User: The target is a bacterial Ig-like domain-containing protein from Eubacteriales.

Target: MNQIFAWILALFLPLSGTQIQESITPISASLPDWGITVYAEDIRPTGLTLSIHQSGGHPTGQPQFGSDYLLEQLENGAWQPVLPTVQGEIAWDSLAYLVTMSGECQQKILWEPLYGSLSSGTYRIRKSFQDFRDTGDFDTLTLSLVFEIE

Starting binder: MSVTERLFEFFKSQPPQSNLAKADKKIESKEFKNYKFGLHETKDGDYYIDVAKKLDNGEKVLSFGNTIKKELGYTEEEVKEFFKKFVEIVIKNI

Here is the predicted structure of the unmutated complex.
């Protein structure tokens, strides 16, 4: 019963987007069909900030994203999932965040509680976006953003 | 445990999704206030429930999503019964 209420309360959480712009954008990936470009900023072994920019493209609804992501490490020429360091199952908040149309928003990702500090190496973060029109009526695209941990 | 209880336990054990598969068939829908609830079937025979919130500017945002994989073996009738109960519980809290 208490788990049901906590799960339902996620439906009431406000949508949020914090707008911060930096002039340095060394690492990026894009979804050109929706005019989305994502930059990785403040990369640390414990997390990073995604700076999500939107301009142009041809979305037919309201592009949006969740808290979920996949983290992979390049090992011997192949991408391998980064394994969690915590016991139990990973639960994502069910919040959907809006892409700021014709503008910018950010998502701060702090992976340390789930994955610990990453060792030196080449990684990618995989992030899904939805061009959302209505329940059961949306398209999904996923981008991959490669970054280095020193 | 009833089917509905099993599906609630399953939803508690599975994180909510924002990367839902594309629907092939709309089975049920319900609106309440600025929320719309949907029960859908994919081409692969999975079911999913999603909830959209309508914003003041008329745009809709995914508020909740979760999938009931066909491998779990539930019938459409069982999933519809669960959907009805899910909607009842959520409406009482919004």
């Amino acid at each position: 019963m208490n788990q049901i209420f906590a799960w339902i309360l996620a439906l009431f959480l406000p949508l949020s987007g914090t707008q911060i712009q930096e002039s340095i954008t060394p690492i990026s990936a894009s979804l050109p069909d929706w005019g989305i470009t994502v930059y990785a900023e403040d990369i640390r072994p414990t997390g990073l900030t995604l700076s999500i920019h939107q301009s142009g493209g041809h979305p037919t609804g309201q592009p949006q994203f969740g808290s979920d992501y996949l983290l992979e490490q390049l090992e011997n020429g192949a991408w391998q999932p980064v394994l969690p360091t915590v016991q139990g199952e990973i639960a994502w908040d069910s919040l959907a965040y809006l892409v700021t149309m014709s503008g910018e928003c950010q998502q701060k990702i702090l992976w340390e509680p789930l994955y610990g500090s990453l060792s030196s190496g080449t990684y990618r973060i995989r992030k899904s976006f939805q061009d959302f029109r209505d329940t059961g009526d949306f398209d999904t695209l996923t981008l991959s953003l490669v970054f280095e941990i020193e | 445990m009833s089917v509905t209880e099993r599906l609630f336990e399953f939803f508690k054990s599975q994180p909510p999704q924002s990367n839902l598969a594309k629907a092939d068939k709309k089975i049920e829908s319900k609106e309440f206030k600025n929320y719309k609830f949907g029960l859908h079937e994919t081409k692969d025979g999975d079911y999913y429930i999603d909830v959209a919130k309508k914003l003041d500017n008329g745009e809709k945002v995914l508020s909740f999503g979760n999938t009931i994989k066909k491998e779990l073996g539930y019938t459409e009738e069982e999933v519809k019964e669960f959907f009805k109960k899910f909607v009842e519980i959520v409406i009482k809290n919004i």

Reply: All structures and outcomes here are computed predictions, not measurements.

User: What does His40→Leu/Ala52→Trp/Val61→Phe do to the binder in the first round?

Reply: His40 touches target Thr135 and hydrogen-bonds to the Gly136 backbone, Ala52 meets target Phe132, and Val61 meets target Ala96 and Leu98. Predicted affinity falls sharply. No reliable pose emerges, so crowding by the larger rings is only a guess.

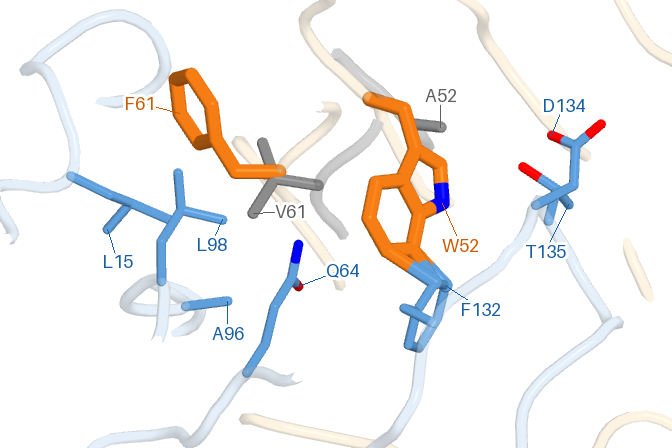
Val61→Phe and Ala52→Trp, with old side chains gray, new ones orange, and target residues including Leu98 and Phe132 blue. Throughout, dashed lines are the polar contacts of just the one model drawn; the discussion ignores those that don't recur across predictions.

User: And Ser13→Glu/Ser18→Glu/Lys36→Arg?

Reply: Ser13 grazes target Glu89, Ser18 hydrogen-bonds to target Asp68 and Gln130, and Lys36 forms a salt bridge with target Asp134. The variant is predicted to bind worse. Glu18 might repel target Asp68, but the pose is uncertain and no substitution is isolated.

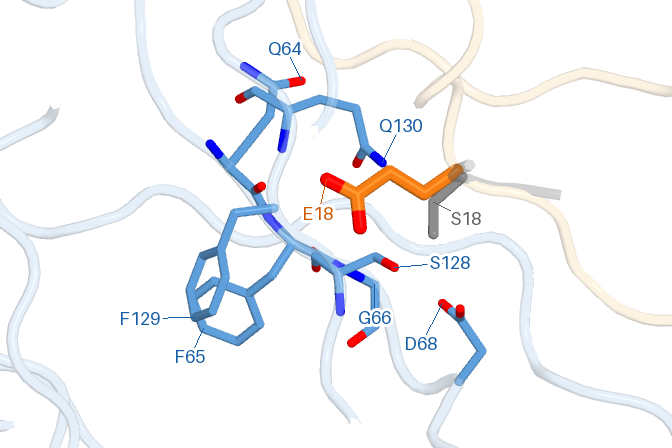
Ser18→Glu, laid onto the parent's pose, near target Asp68 and Gln130.

User: What about Leu55→Ala?

Reply: Leu55 only brushes target Leu98. Predicted affinity drops steeply, leaving no dependable pose. So faint a contact does not explain the loss.

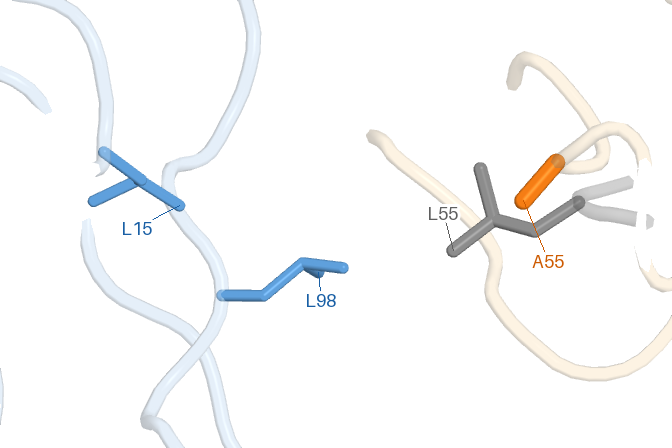
Leu55→Ala with target Leu15 and Leu98.

User: How does His40→Phe fare?

Reply: His40 lies against target Thr135 and Gly136, hydrogen-bonding to the latter. This design is predicted to bind far better and becomes the parent, the base for further substitutions. Phe40 keeps both contacts without the bond, suggesting that a flat, nonpolar ring suits this patch. Elsewhere, binder Ser18 loses its hydrogen bonds, while binder Lys12, Leu20 and Tyr35 reach target Trp7, Gln130 and Phe12, respectively.

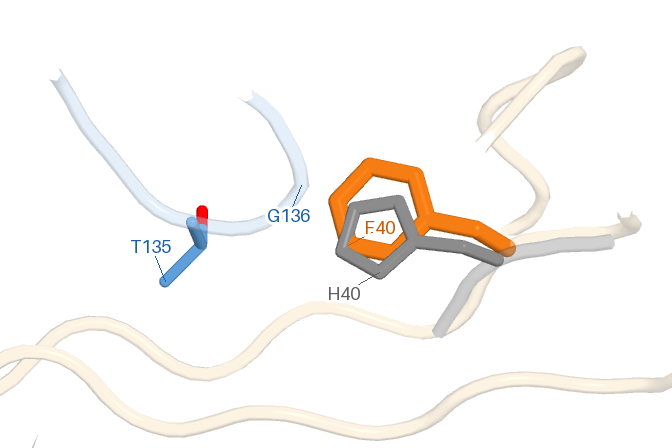
His40→Phe with target Thr135 and Gly136.

User: And Lys60→Trp?

Reply: Lys60 touches target Phe132, pairs with target Asp134, and bonds through its backbone to target Gln62 and Gln64. Predicted affinity is about unchanged, so the parent stays. Trp60 retains the Phe132 and Gln64 contacts in a shifted pose. A new backbone bond from binder Ala23 to target Gly136 may help offset the lost salt bridge.

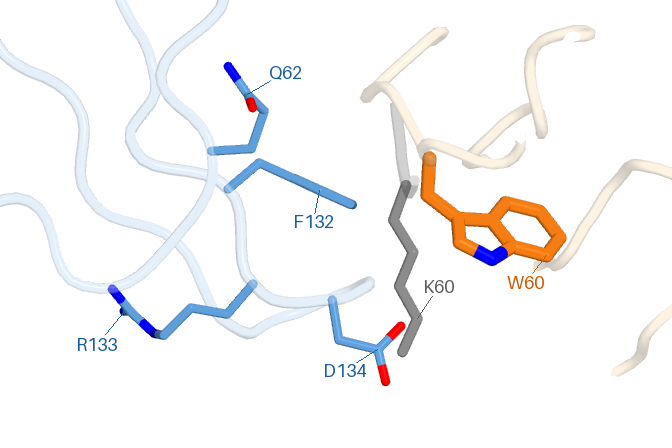
Lys60→Trp with target Gln62, Phe132 and Asp134.

User: What does Ala21→Met do?

Reply: Ala21 scarcely reaches target Phe138. Predicted affinity falls. Met21 rests against that ring, but other contacts disappear, including binder Pro16 with target Ser94. The extra bulk may unsettle the binder's loop.

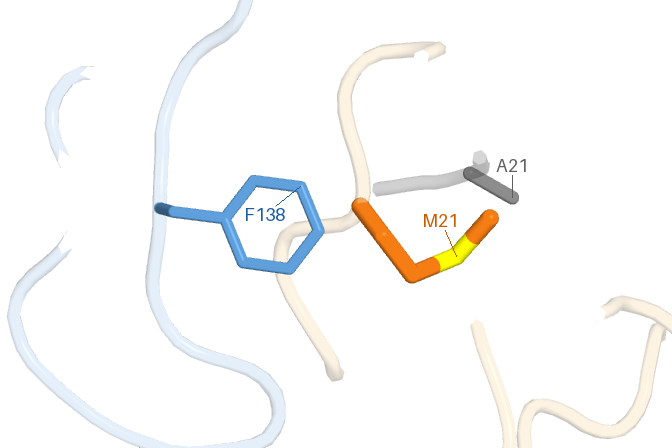
Ala21→Met with target Phe138.

User: And Gln17→Phe, in the same loop?

Reply: Gln17 hydrogen-bonds to the backbone of target Ser94. Predicted affinity rises, making this the new parent. Phe17 settles against target Gly66 and Ala96, whose small size probably leaves room for a ring to bury surface. The gain comes despite lost contacts with target Trp7.

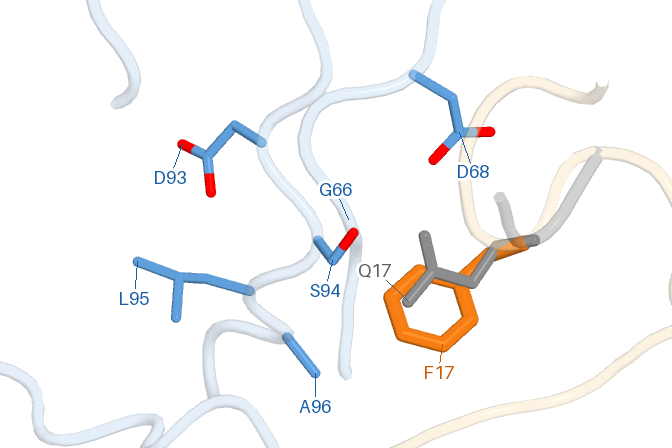
Gln17→Phe with target Gly66, Ser94 and Ala96.

User: What comes of Gln14→Arg/Lys25→Asp/Leu62→Gln?

Reply: Gln14 grazes target Trp92, Lys25 has no lasting contact, and Leu62 touches target Phe132 while its backbone bonds to target Gln64. The variant is predicted to bind much worse. Binder Gln62 keeps those contacts and adds a hydrogen bond to target Gln130, while Arg14 and Asp25 find no steady partner. Binder Leu20 and Ala23 lose contact with target Gln130 and Gly136, which may contribute, but no single substitution can be blamed.

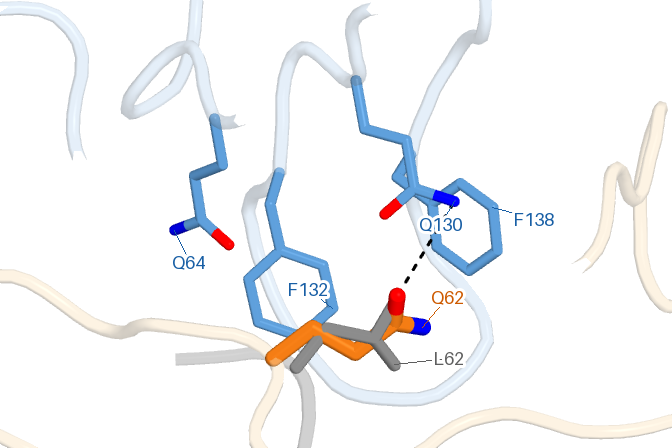
Leu62→Gln with target Gln64, Gln130 and Phe132.

User: And Lys12→Asn/Pro15→Tyr/Phe40→Ser?

Reply: Pro15 rests on target Trp92, which Lys12 skims, and Phe40 covers target Thr135 and Gly136. This round brings a large fall in predicted affinity. Asn12 reaches target Gln3 and Tyr15 meets target Ile90 and Trp92, but Ser40 holds no stable contact. Losing the ring is a plausible cause, though binder Lys22 also nears the like-charged target Arg133.

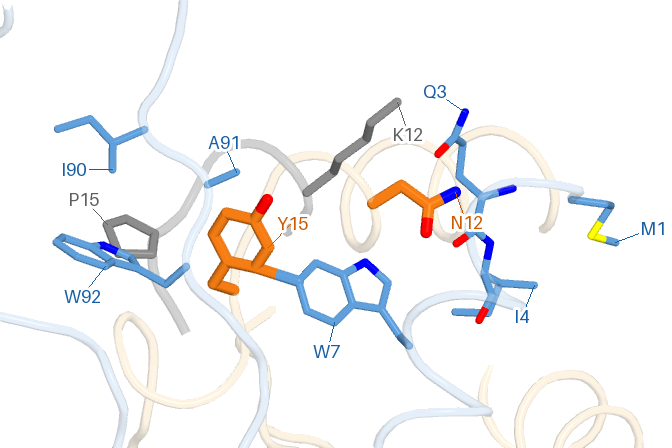
Pro15→Tyr and Lys12→Asn with target Gln3, Ile90 and Trp92.

User: How about Asp50→Asn?

Reply: Asp50 touches target Thr135 and hydrogen-bonds to the Gly136 backbone. Predicted affinity falls greatly, and the binder cannot be placed reliably. Since the two side chains are similar in size, the charged carboxylate probably matters, perhaps as a stronger hydrogen-bond acceptor.

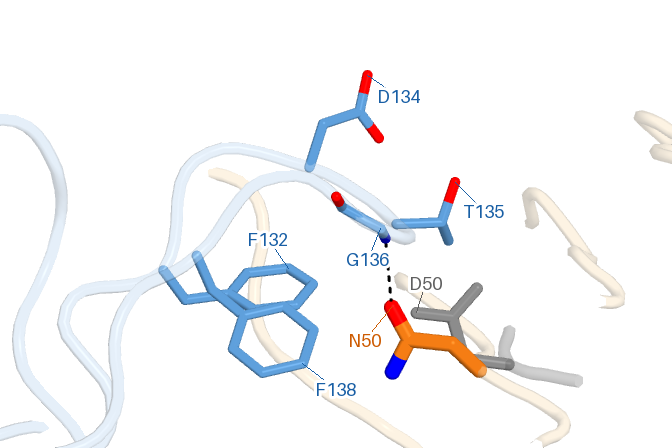
Asp50→Asn with target Thr135 and Gly136.

User: What happens with Glu9→Leu/Phe40→Gln/Leu62→Ile?

Reply: Glu9 has no steady partner, Phe40 covers target Thr135 and Gly136, and Leu62 engages target Gln64 and Phe132. The combination is predicted to bind far worse. Leu9 remains unengaged, while Ile62 keeps its contacts and adds target Gln130. Gln40 hardly reaches its patch, making it the likeliest cause.

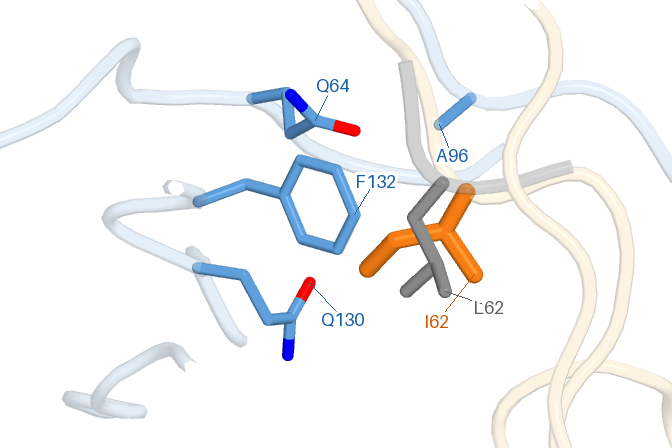
Leu62→Ile with target Gln64, Gln130 and Phe132.

User: And Leu62→His?

Reply: Leu62 has its side chain on target Phe132 and its backbone bonded to target Gln64. Predicted affinity holds about level, and the parent is kept. His62 preserves both, adding contact with target Phe138 and a backbone bond to target Ala96. The cost of burying a more polar side chain may cancel these additions.

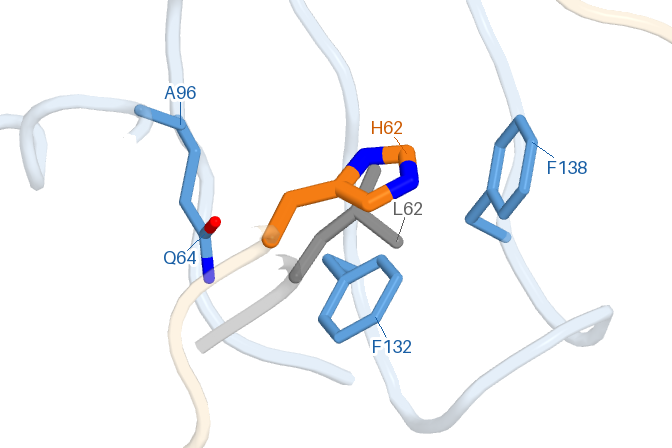
Leu62→His with target Gln64, Ala96, Phe132 and Phe138.

User: What does Phe40→Gln do alone?

Reply: Phe40 lies across target Thr135 and Gly136. Replacing it lowers predicted affinity sharply. Gln40 only skims them, and binder Lys22 again approaches target Arg133. A flexible amide apparently cannot replace the ring, which could by itself account for the earlier result with Gln40.

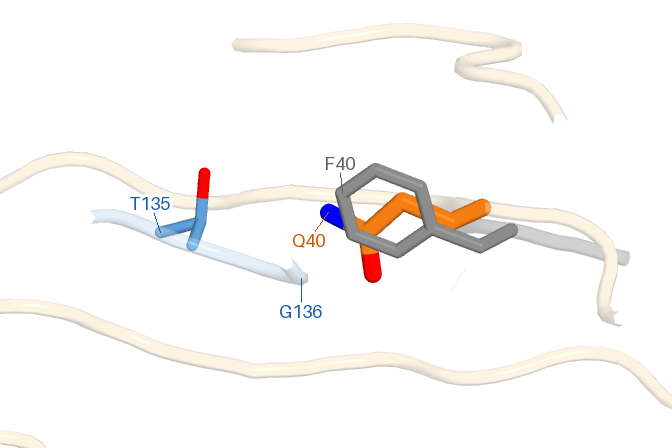
Phe40→Gln with target Thr135 and Gly136.

User: And Pro15→Thr?

Reply: Pro15 sits against target Trp92. The variant is predicted to bind worse. Thr15 keeps that contact, but the pose shifts and binder Phe17 picks up target Ser94 and Leu95. A branched, polar side chain may seat the loop less well, though the contacts do not settle it.

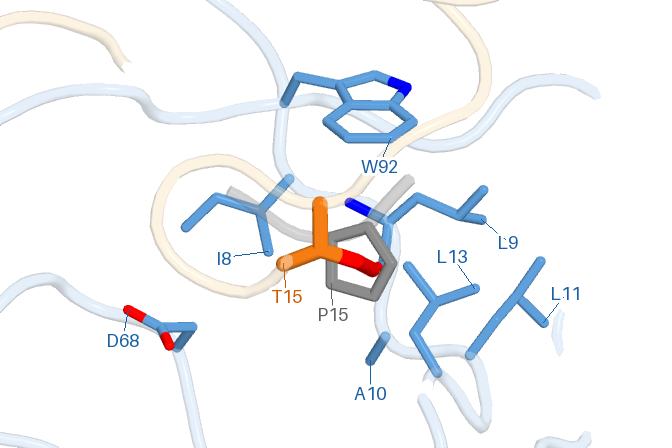
Pro15→Thr with target Asp68 and Trp92.

User: How does Pro15→Ala/Glu59→Gln/Ser63→Ile fare?

Reply: Pro15 touches target Trp92, Glu59 brushes target Gln62 and Leu98, and Ser63 grazes target Ser94. Predicted affinity rises, and all three substitutions enter the parent. Ala15 keeps the Trp92 contact, Ile63 remains marginal, and Gln59 hydrogen-bonds to target Gln62. That bond may help, but its share cannot be separated from the other changes.

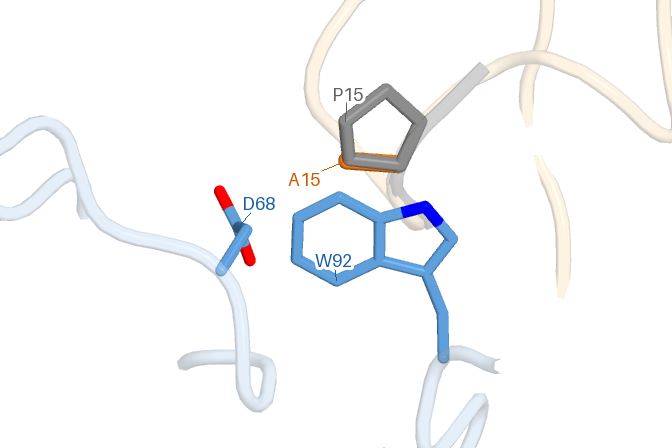
Pro15→Ala with target Asp68 and Trp92.

User: What about Ala21→Phe?

Reply: Ala21 lightly touches target Phe138. This design is predicted to bind much worse. Phe21 still only grazes that residue, so the contacts offer no explanation. As with methionine, the loop may accommodate bulk poorly here.

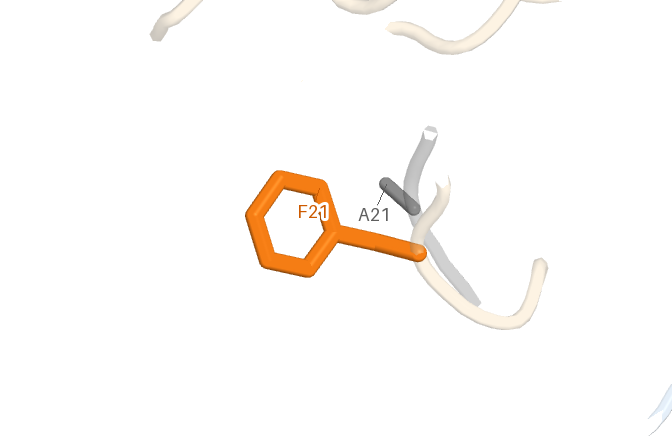
Ala21→Phe, with the parent laid onto the new pose and no target residue close enough to draw.

User: And Ala23→Tyr?

Reply: Ala23 nestles against target Gly136. Predicted affinity falls steeply. Tyr23 makes the same contact, leaving the cause unclear, although a close approach to glycine may favor a small side chain.

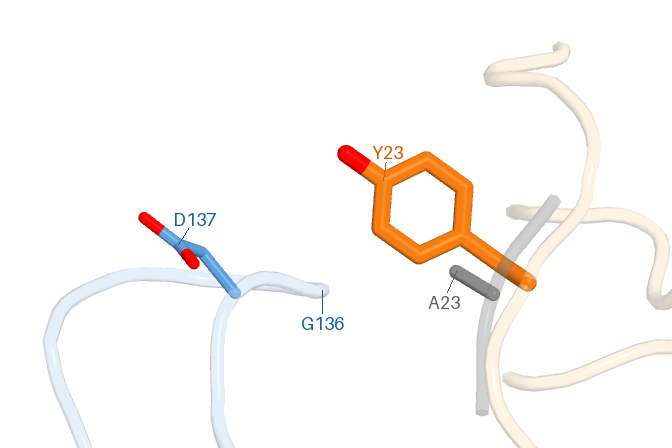
Ala23→Tyr near target Gly136 and Asp137, with the parent laid onto the new pose.

User: Which design is best overall?

Reply: The one carrying Pro15→Ala/Gln17→Phe/His40→Phe/Glu59→Gln/Ser63→Ile. It is predicted to bind far better than the start, with a confidently modelled interface.

Final binder: MSVTERLFEFFKSQAPFSNLAKADKKIESKEFKNYKFGLFETKDGDYYIDVAKKLDNGQKVLIFGNTIKKELGYTEEEVKEFFKKFVEIVIKNI

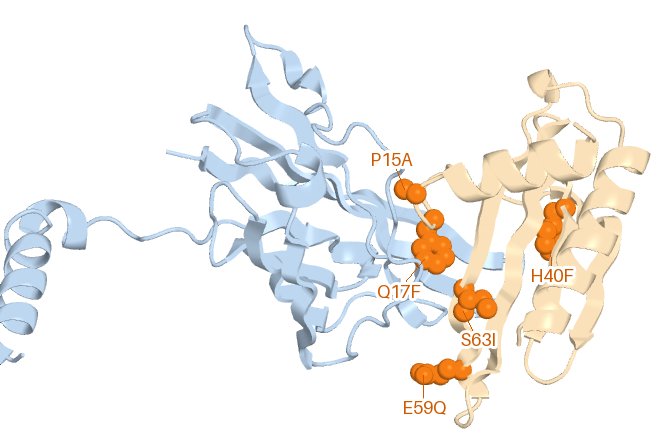
The final complex, with the target pale blue, the binder pale orange and the substituted side chains as orange spheres.

User: What does this target want from a binder?

Reply: The predictions favor a close fit around target Thr135 and Gly136, supplied by phenylalanine at binder position 40 and aspartate at 50. They also favor phenylalanine at binder position 17, against target Gly66 and Ala96. Binder Ala15, Gln59 and Ile63 are supported only as a set.

Binder Ala52, Lys60 and Leu62 surround target Phe132, with tryptophan tolerated at 60 and histidine at 62. Salt bridges join binder Lys36 and Lys60 to target Asp134, and binder Lys22 to target Asp139, though none is shown to be essential.

On the binder, the predictions argue against glutamine and probably serine at 40, asparagine at 50, threonine at 15, trimming Leu55 to alanine, and putting bulky side chains in place of Ala21 or Ala23.